Substitutions in a nanobody modelled against a bacterial L,D-transpeptidase

The starting nanobody (VHH) covered a surface made mostly of β-strands on an L,D-transpeptidase from bacteria of the candidate phyla. This surface mixed aliphatic side chains and a tyrosine with basic and acidic residues. All structures and outcomes described here were computed, and no binding was measured.

Target sequence: MFIVDISQQRLYLVKGEKIIKRYPASTSKYGIGNKEGSNKTPLGTHRIYEKVGEGVKIGTIFKACINTGRIAKIYHDSTDVEQDFVITRIMCLEGLEPGVNKGEGIDSRHRRIYLHGTPEEGLIGKPASHGCIRMKNDDVVELFDLVKIGTLVEIKE

Starting binder sequence: QVQLVESGGGSAQPGGSLRLSCAVSGSISSIDYVGWFRQAPGKQRELVARIFIVDDEINYADSVKGRFTISRDNGWNTVYLQSNSLKPEDSAVYYCNVKVLLVRRVKTLDYWGQGTQVTVSS

Modelled complex:
Amino acid sequence: MFIVDISQQRLYLVKGEKIIKRYPASTSKYGIGNKEGSNKTPLGTHRIYEKVGEGVKIGTIFKACINTGRIAKIYHDSTDVEQDFVITRIMCLEGLEPGVNKGEGIDSRHRRIYLHGTPEEGLIGKPASHGCIRMKNDDVVELFDLVKIGTLVEIKE
Amino acid sequence: QVQLVESGGGSAQPGGSLRLSCAVSGSISSIDYVGWFRQAPGKQRELVARIFIVDDEINYADSVKGRFTISRDNGWNTVYLQSNSLKPEDSAVYYCNVKVLLVRRVKTLDYWGQGTQVTVSS
């Protein structure tokens, strides 16, 4: 499983009770929340229900989980690209807690809460998204290869 | 359980040095990081330095960068804070800290030492 720690802006890959990897991450710049349309990052138990981007080049741009064939420029400084590109790899999350992150108006799957790569690598480690969890592109490729569909994801404050 | 014992505190002149040590014992399978915090009278406890177990990433407070160095032995039995170029504003109680990730509960837990006083004369 892995744990998204919003307060630290970090993601922890755990095996049993042992931390085996940690990665910087970015969650929503609008904070914590489960409501549809809020642009906030939801809390609680989720799982990966779909993985997209197996074998594609770093920087491959996706729209609606479809490979566009385009490659994004990746920024390592504090550049903030106006568009919120989903690149490289996508791990799609579904909530497992009815009334919290599963159900009408609060459903993480319907809200399209993803874990994905970003062209804005210089902003990783601080809140910068519109609800999704962003990773550096090399890190998201590594995590993608280490996890399976059904992997539990705990998002905590 | 984790037990933390600080040593190496005391008095120093401005520009002087102190080496703080923290002996770490107990079960450490879930430790995220070990670090040092400090608290001066009338102020909130603040991070000084920390080192993450899985990857040895180190964070320093801006106020101590270039003057303080955190380090550890190979077995994580002892964590050190080498405090150089000391200033009167470095005067505080220094606490060794361990943050543990309780994976089953999806919670973090802080362990604290008793603290060691550092006093830099004016």
């Amino acid at each position: 499983m892995f744990i998204v720690d919003i307060s630290q802006q970090r993601l922890y890959l755990v095996k049993g009770e042992k931390i085996i990897k940690r990665y910087p991450a970015s969650t929503s710049k609008y904070g914590i929340g489960n409501k549809e349309g809020s642009n906030k990052t939801p809390l609680g138990t989720h799982r990966i229900y779909e993985k997209v981007g197996e074998g594609v080049k770093i920087g491959t741009i996706f729209k609606a989980c479809i490979n566009t064939g385009r490659i994004a420029k990746i920024y390592h400084d504090s550049t903030d690209v106006e568009q919120d590109f989903v690149i490289t790899r996508i791990m799609c999350l579904e909530g497992l807690e009815p009334g919290v992150n599963k159900g009408e108006g609060i459903d993480s799957r319907h809200r399209r809460i993803y874990l994905h790569g970003t062209p804005e690598e210089g902003l990783i480690g601080k809140p910068a998204s519109h609800g999704c969890i962003r990773m550096k592109n090399d890190d998201v490729v590594e995590l993608f290869d280490l996890v399976k569909i059904g992997t539990l994801v705990e998002i905590k404050e | 359980q984790v037990q933390l014992v600080e040593s190496g505190g005391g008095s120093a002149q401005p520009g002087g040095s102190l080496r703080l040590s923290c002996a770490v014992s107990g079960s450490i399978s879930s430790i995220d990081y070990v670090g040092w915090f400090r608290q001066a009278p009338g102020k909130q406890r603040e991070l000084v330095a920390r080192i993450f177990i899985v990857d040895d990433e180190i964070n320093y407070a801006d106020s101590v960068k270039g003057r303080f160095t955190i380090s550890r032995d190979n077995g994580w039995n002892t964590v050190y804070l080498q405090s150089n170029s000391l200033k009167p504003e470095d005067s505080a109680v220094y606490y060794c800290n361990v943050k543990v990730l309780l994976v089953r509960r999806v919670k973090t837990l802080d362990y604290w030492g008793q603290g060691t006083q550092v006093t830099v004369s004016s």

Residues are numbered sequentially along each chain, not by an antibody scheme, and belong to the binder unless identified as the target's. Each mutant was made from, and compared with, the running best, initially the starting design.

(1) The substitution p.Asp32Ile replaced a CDR1 aspartate that lay against target Tyr12 and hydrogen-bonded to it. The variant was predicted to bind worse and was dropped. Ile32 still touched the tyrosine, but the hydrogen bond and the contact of Leu101 with that ring were lost, suggesting a poorer local fit.

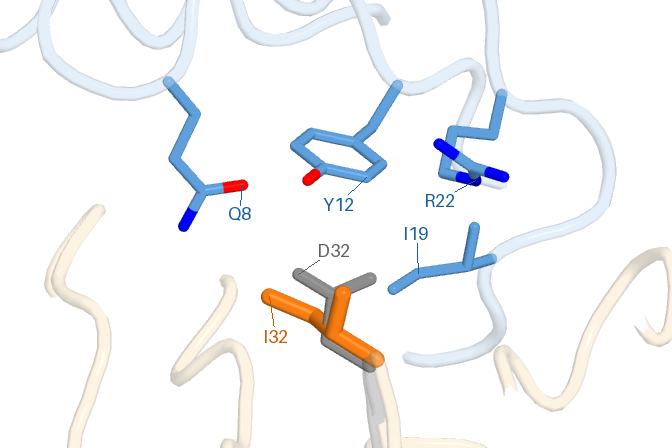
The site of p.Asp32Ile, with the old side chain gray, the new one orange, and target Gln8, Tyr12, Ile19 and Arg22 blue. Throughout, dashed lines are the polar contacts of just the one model drawn; a bond that most other predictions lack is treated as absent in the text.

(2) This mutant combined p.Glu57Lys, p.Leu101Asp and p.Val103Thr. Glu57 in CDR2 had formed a salt bridge with target Arg22; in CDR3, Leu101 had contacted target Ile3, Tyr12 and Ile19, and Val103 target Val14 and Glu17. The substitutions made predicted binding far weaker. No reliable complex emerged, possibly because of charge repulsion and lost hydrophobic packing.

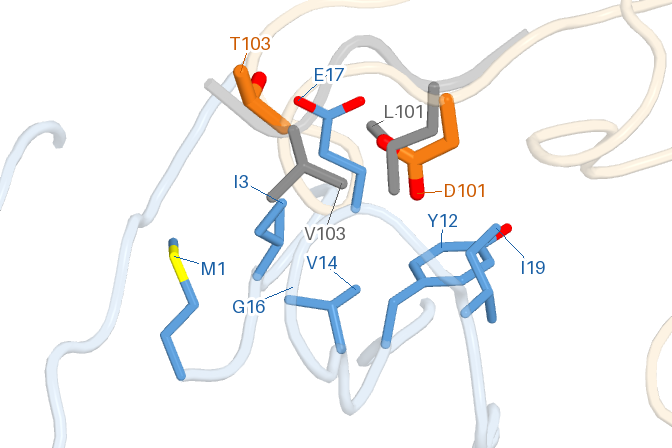
Substitutions p.Val103Thr and p.Leu101Asp, overlaid on the earlier pose, near target Ile3, Tyr12, Val14 and Ile19.

(3) Substitutions p.Ile31Asn, p.Asp55Val and p.Leu101Ile altered a CDR1 residue grazing target Ile19, a CDR2 salt bridge to target Arg22, and the leucine on the hydrophobic patch. Relative to the running best, the mutant showed a large loss of predicted affinity. Its placement was uncertain, and removal of the salt bridge was only one possible cause.

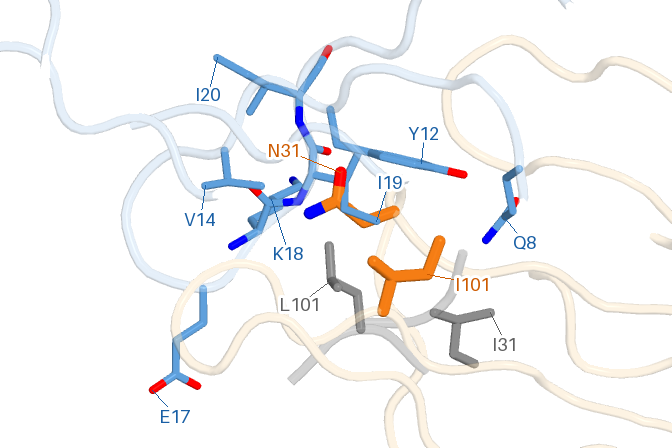
Substitutions p.Leu101Ile and p.Ile31Asn, overlaid on the earlier pose, near target Tyr12 and Ile19.

(4) Next, p.Asp32His, p.Asp55Ile and p.Arg104Ile replaced the partners of target Tyr12, Arg22 and Glu17, respectively. The variant was discarded, with far worse predicted binding. It could not be positioned reliably, perhaps because isoleucine could sustain neither the CDR2 nor the CDR3 salt bridge.

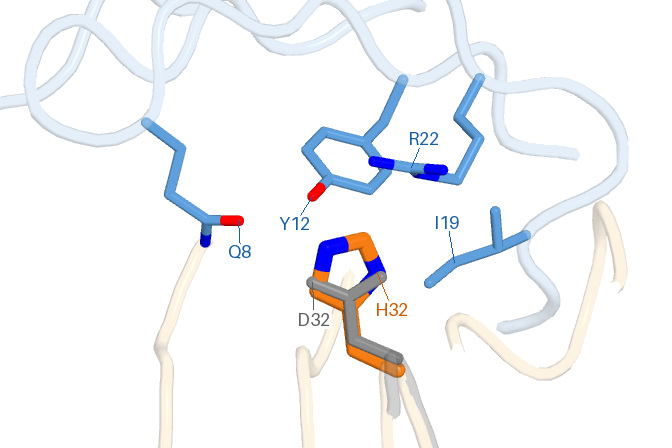
Substitution p.Asp32His, overlaid on the earlier pose, near target Tyr12 and Arg22.

(5) This mutant carried p.Ile31Val, p.Val54Asp and p.Glu57Leu. Ile31 had brushed target Ile19, Val54 in CDR2 had rested on target Ile19, Ile20 and Arg22, and Glu57 had paired with that arginine. Together they made modelled binding much weaker. New contacts could not be assigned; a carboxylate beside the target's isoleucines and a missing ion pair were plausible costs.

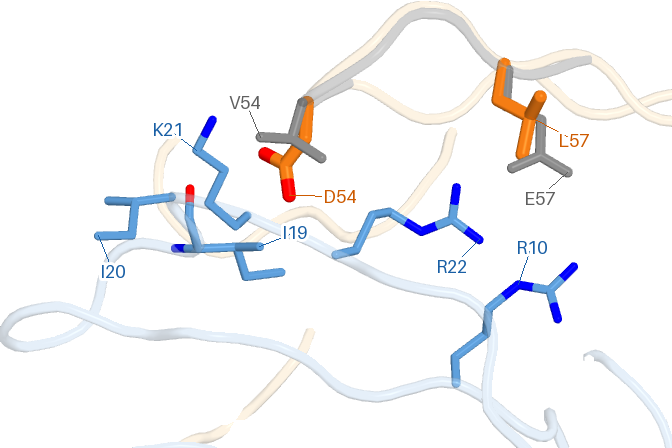
Substitutions p.Val54Asp and p.Glu57Leu, overlaid on the earlier pose, near target Ile19, Ile20 and Arg22.

(6) Substitutions p.Phe52Glu, p.Val54Trp and p.Lys107Trp changed two CDR2 residues lying against target Arg22 and a CDR3 lysine skimming target Lys156. Predicted affinity fell far below that of the running best. No dependable binding mode was found, possibly reflecting the lost ring at position 52 or crowding at 54.

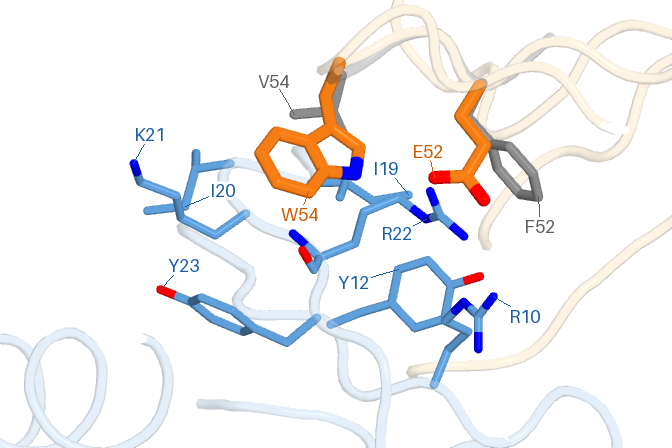
Substitutions p.Val54Trp and p.Phe52Glu, overlaid on the earlier pose, near target Ile19, Ile20 and Arg22.

(7) Here p.Asp32Gly and p.Phe52Leu replaced partners of target Tyr12 and Arg22, while p.Thr108Leu altered a CDR3 residue in marginal contact with target Asp5 and Lys156. The variant was expected to bind far worse and was dropped. Its orientation was unresolved; the missing carboxylate and aromatic ring may both have mattered.

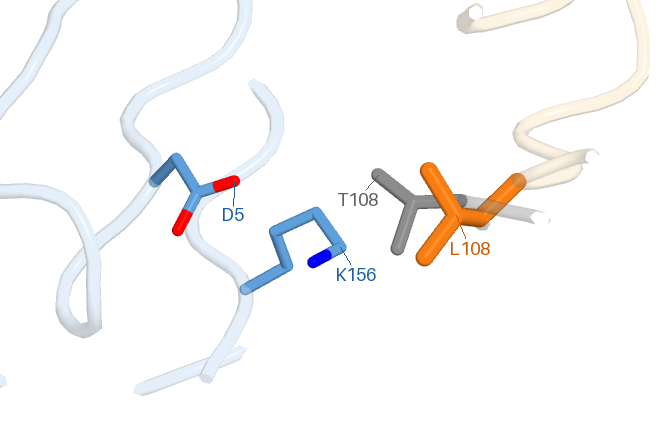
Substitution p.Thr108Leu, overlaid on the earlier pose, near target Asp5 and Lys156.

(8) Substitutions p.Asp32Ile, p.Phe52Ser and p.Arg104Tyr affected contacts with target Tyr12, Arg22 and Glu17, respectively. They weakened predicted binding greatly, leaving no reliable complex. Since p.Asp32Ile alone had cost less, one or both of the others probably added to the loss.

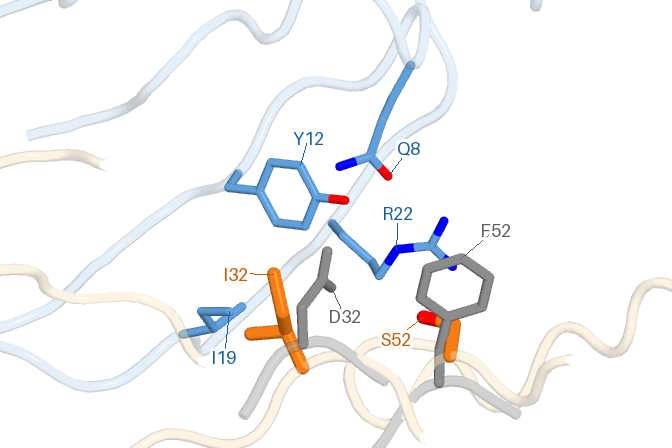
Substitutions p.Asp32Ile and p.Phe52Ser, overlaid on the earlier pose, near target Tyr12 and Arg22.

(9) This mutant combined p.Ser30Ala, p.Val54Gly and p.Val106Ile. Ser30 in CDR1 had hydrogen-bonded to the backbone of target Glu17, Val54 had covered the strand around target Ile20, and Val106 in CDR3 had contacted target Ile3, Glu154 and Lys156. Against the running best, computed affinity fell sharply. The interface was undefined, perhaps because glycine removed packing and loosened CDR2.

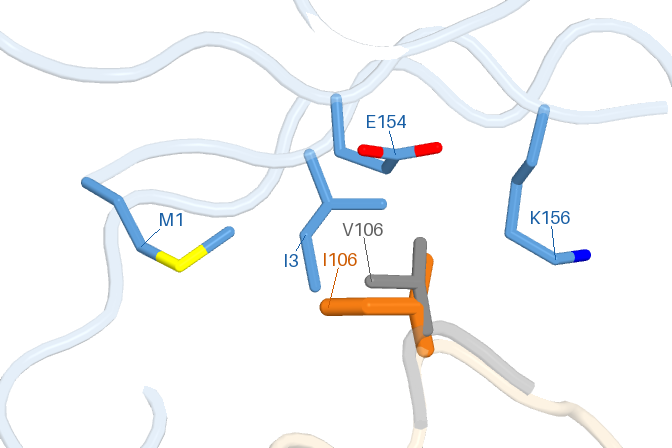
Substitution p.Val106Ile with target Met1, Ile3, Glu154 and Lys156.

(10) The substitution p.Asp55Glu lengthened a salt-bridge partner of target Arg22 by one methylene. The variant was set aside, being predicted to bind far worse. Although the charge was preserved, no trustworthy placement resulted, suggesting that this position depended on the reach or loop geometry of aspartate.

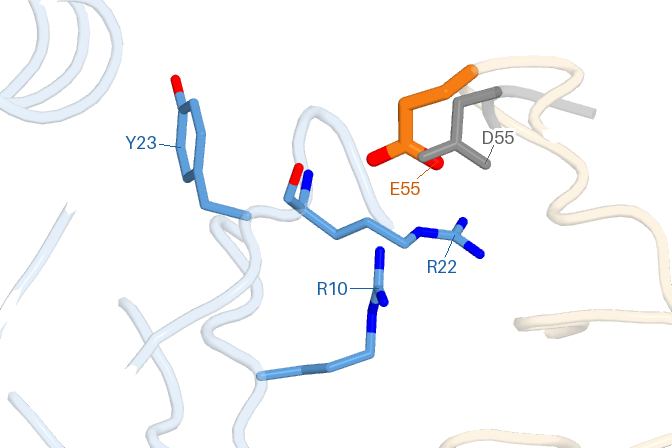
Substitution p.Asp55Glu with target Arg10, Arg22 and Tyr23.

(11) The substitution p.Asp32Glu lengthened the hydrogen-bond partner of target Tyr12. It made predicted binding weaker. Glu32 kept both the bond and the packing, but Leu101 lost contact with the tyrosine, as with p.Asp32Ile. Aspartate may therefore have mattered partly by letting both residues fit around the ring.

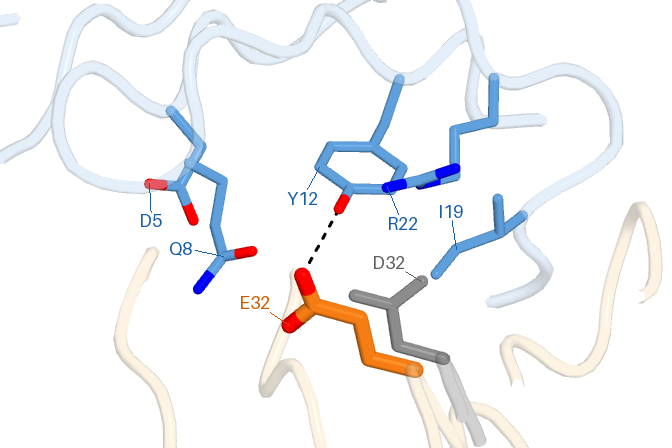
Substitution p.Asp32Glu with target Tyr12, Ile19 and Arg22.

(12) With p.Asp55Ser, a small polar residue replaced the aspartate paired with target Arg22. Compared with the running best, the mutant showed a large loss of modelled affinity and no settled position. Taken with p.Asp55Glu, this suggested that both charge and length mattered here.

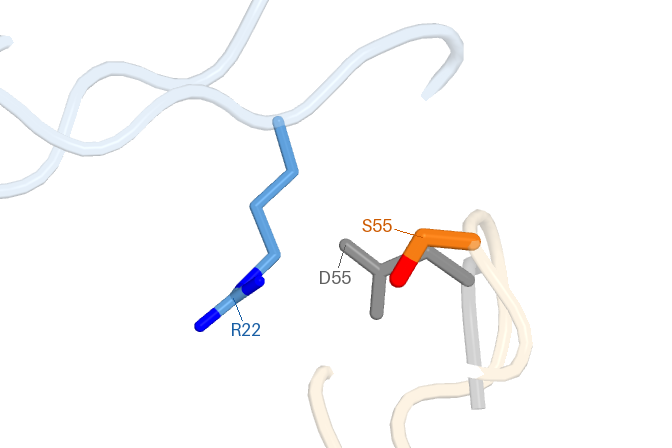
Substitution p.Asp55Ser with target Arg22.

(13) Substitutions p.Asp32Asn, p.Glu57Val and p.Leu101Tyr changed both residues resting on target Tyr12 and a glutamate paired with target Arg22. The variant was dropped for far worse predicted binding. Its contacts were indeterminate, but crowding around the target tyrosine or the missing salt bridge could have contributed.

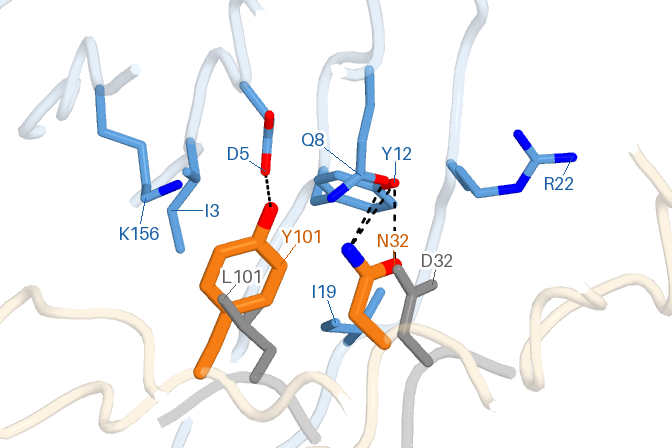
Substitutions p.Leu101Tyr and p.Asp32Asn with target Ile3, Tyr12 and Ile19.

(14) This mutant carried p.Ser29Gln, p.Asp32Met and p.Phe52Asp. Ser29 in CDR1 had grazed target Glu17 and Lys18, while the other two had engaged target Tyr12 and Arg22. The combination made computed binding far weaker. No credible complex formed, plausibly because those two established contacts were disturbed together.

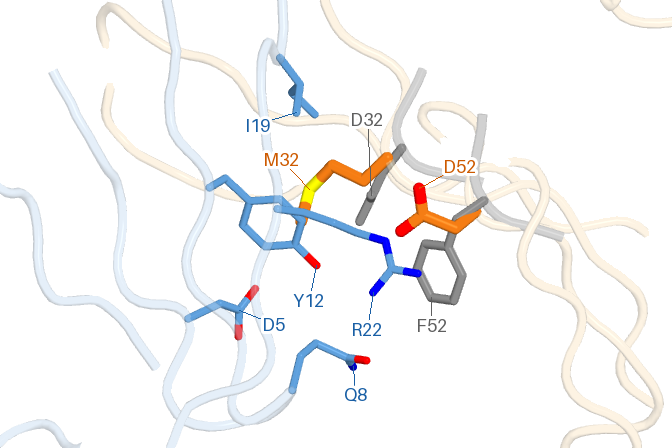
Substitutions p.Asp32Met and p.Phe52Asp with target Tyr12, Ile19 and Arg22.

(15) The substitution p.Ser29Asp placed an acid where serine had lightly touched target Glu17 and Lys18. The mutant gained predicted affinity over the running best and replaced it. Asp29 lay against target Lys18 and made a backbone-to-backbone hydrogen bond with target Ile19, although Val106 lost contact with target Ile3. Closer backbone pairing and attraction to the lysine may have helped, though no salt bridge was seen.

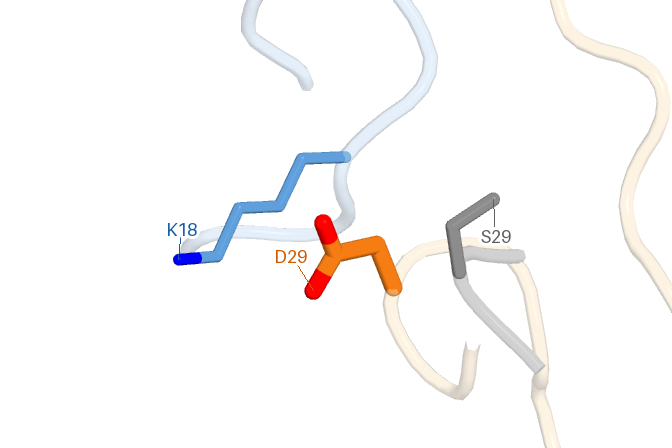
Substitution p.Ser29Asp with target Lys18.

(16) Next came p.Phe52Tyr, p.Asp56Gly and p.Thr108Asn. In the running best, Phe52 lay against target Arg22, while Asp56 in CDR2 and Thr108 had no persistent target contact. The variant was predicted to bind better and was kept as the running best. Tyr52 preserved the packing, Gly56 remained unengaged, and Asn108 just reached target Asp5, Gln8 and Lys156. These contacts did not clearly explain the gain, and no single substitution could be credited.

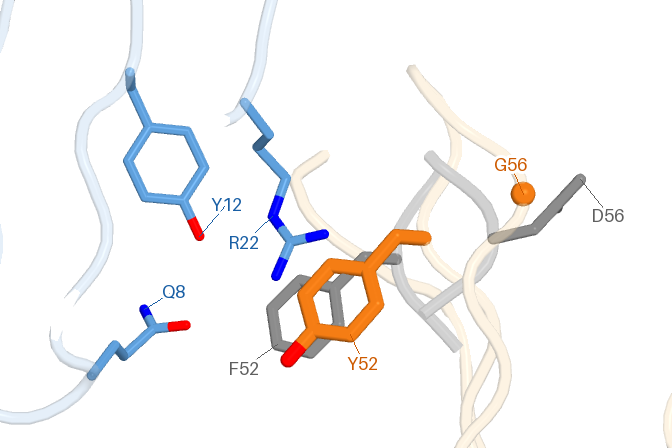
Substitutions p.Phe52Tyr and p.Asp56Gly with target Gln8, Tyr12 and Arg22.

(17) Substitutions p.Ser30Gly, p.Ile31Val and p.Tyr33Ser shortened three CDR1 side chains. Ser30 by then only brushed target Glu17 and Ile19, Ile31 grazed the latter, and Tyr33 had no lasting contact. The substitutions made predicted binding stronger and were carried forward. Their own contacts were unchanged, while Val54 stopped touching target Ile20 and Arg22, so the contacts left the gain unexplained.

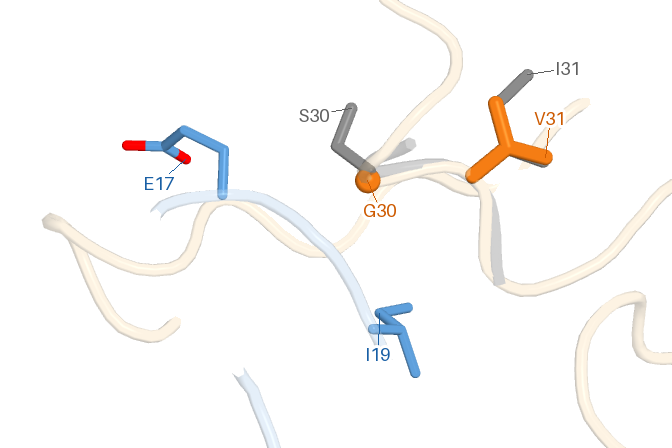
Substitutions p.Ser30Gly and p.Ile31Val with target Glu17 and Ile19.

Mutant 17 was the best design overall, with a confidently modelled interface and far better predicted binding than the start. It carried p.Ser29Asp, p.Ser30Gly, p.Ile31Val, p.Tyr33Ser, p.Phe52Tyr, p.Asp56Gly and p.Thr108Asn.

Final binder sequence: QVQLVESGGGSAQPGGSLRLSCAVSGSIDGVDSVGWFRQAPGKQRELVARIYIVDGEINYADSVKGRFTISRDNGWNTVYLQSNSLKPEDSAVYYCNVKVLLVRRVKNLDYWGQGTQVTVSS

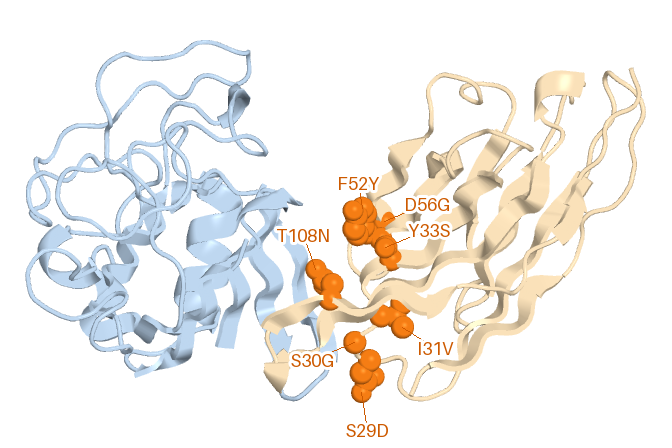
The final complex, with the target pale blue, the binder pale orange, and side chains differing from the start as orange spheres.

The predictions favored an acidic cluster around target Arg22, which in the final model formed salt bridges with Asp32, Asp55 and Glu57 and lay against an aromatic ring at position 52. Asp32 also hydrogen-bonded to target Tyr12, and Glu57 paired with target Arg10. Single substitutions supported aspartate at 32 and 55, and at 29 beside target Lys18.

The favored design also kept aliphatic residues over the strands: Leu101 on target Ile3, Tyr12 and Ile19, Val54 on target Ile19 and Lys21, Val103 on target Val14, and Val106 on target Glu154 and Lys156. Arg104 supplied a positive charge for target Glu17. Evidence for these positions, and for 52 and 57, was less direct because they changed only in combinations. Overall, the predictions argued against replacing Asp32 or Asp55, even with glutamate, and more tentatively against putting charged or bulky residues at 54 and 101. They favored preserving the chemistry of this core while varying the residues at its edge.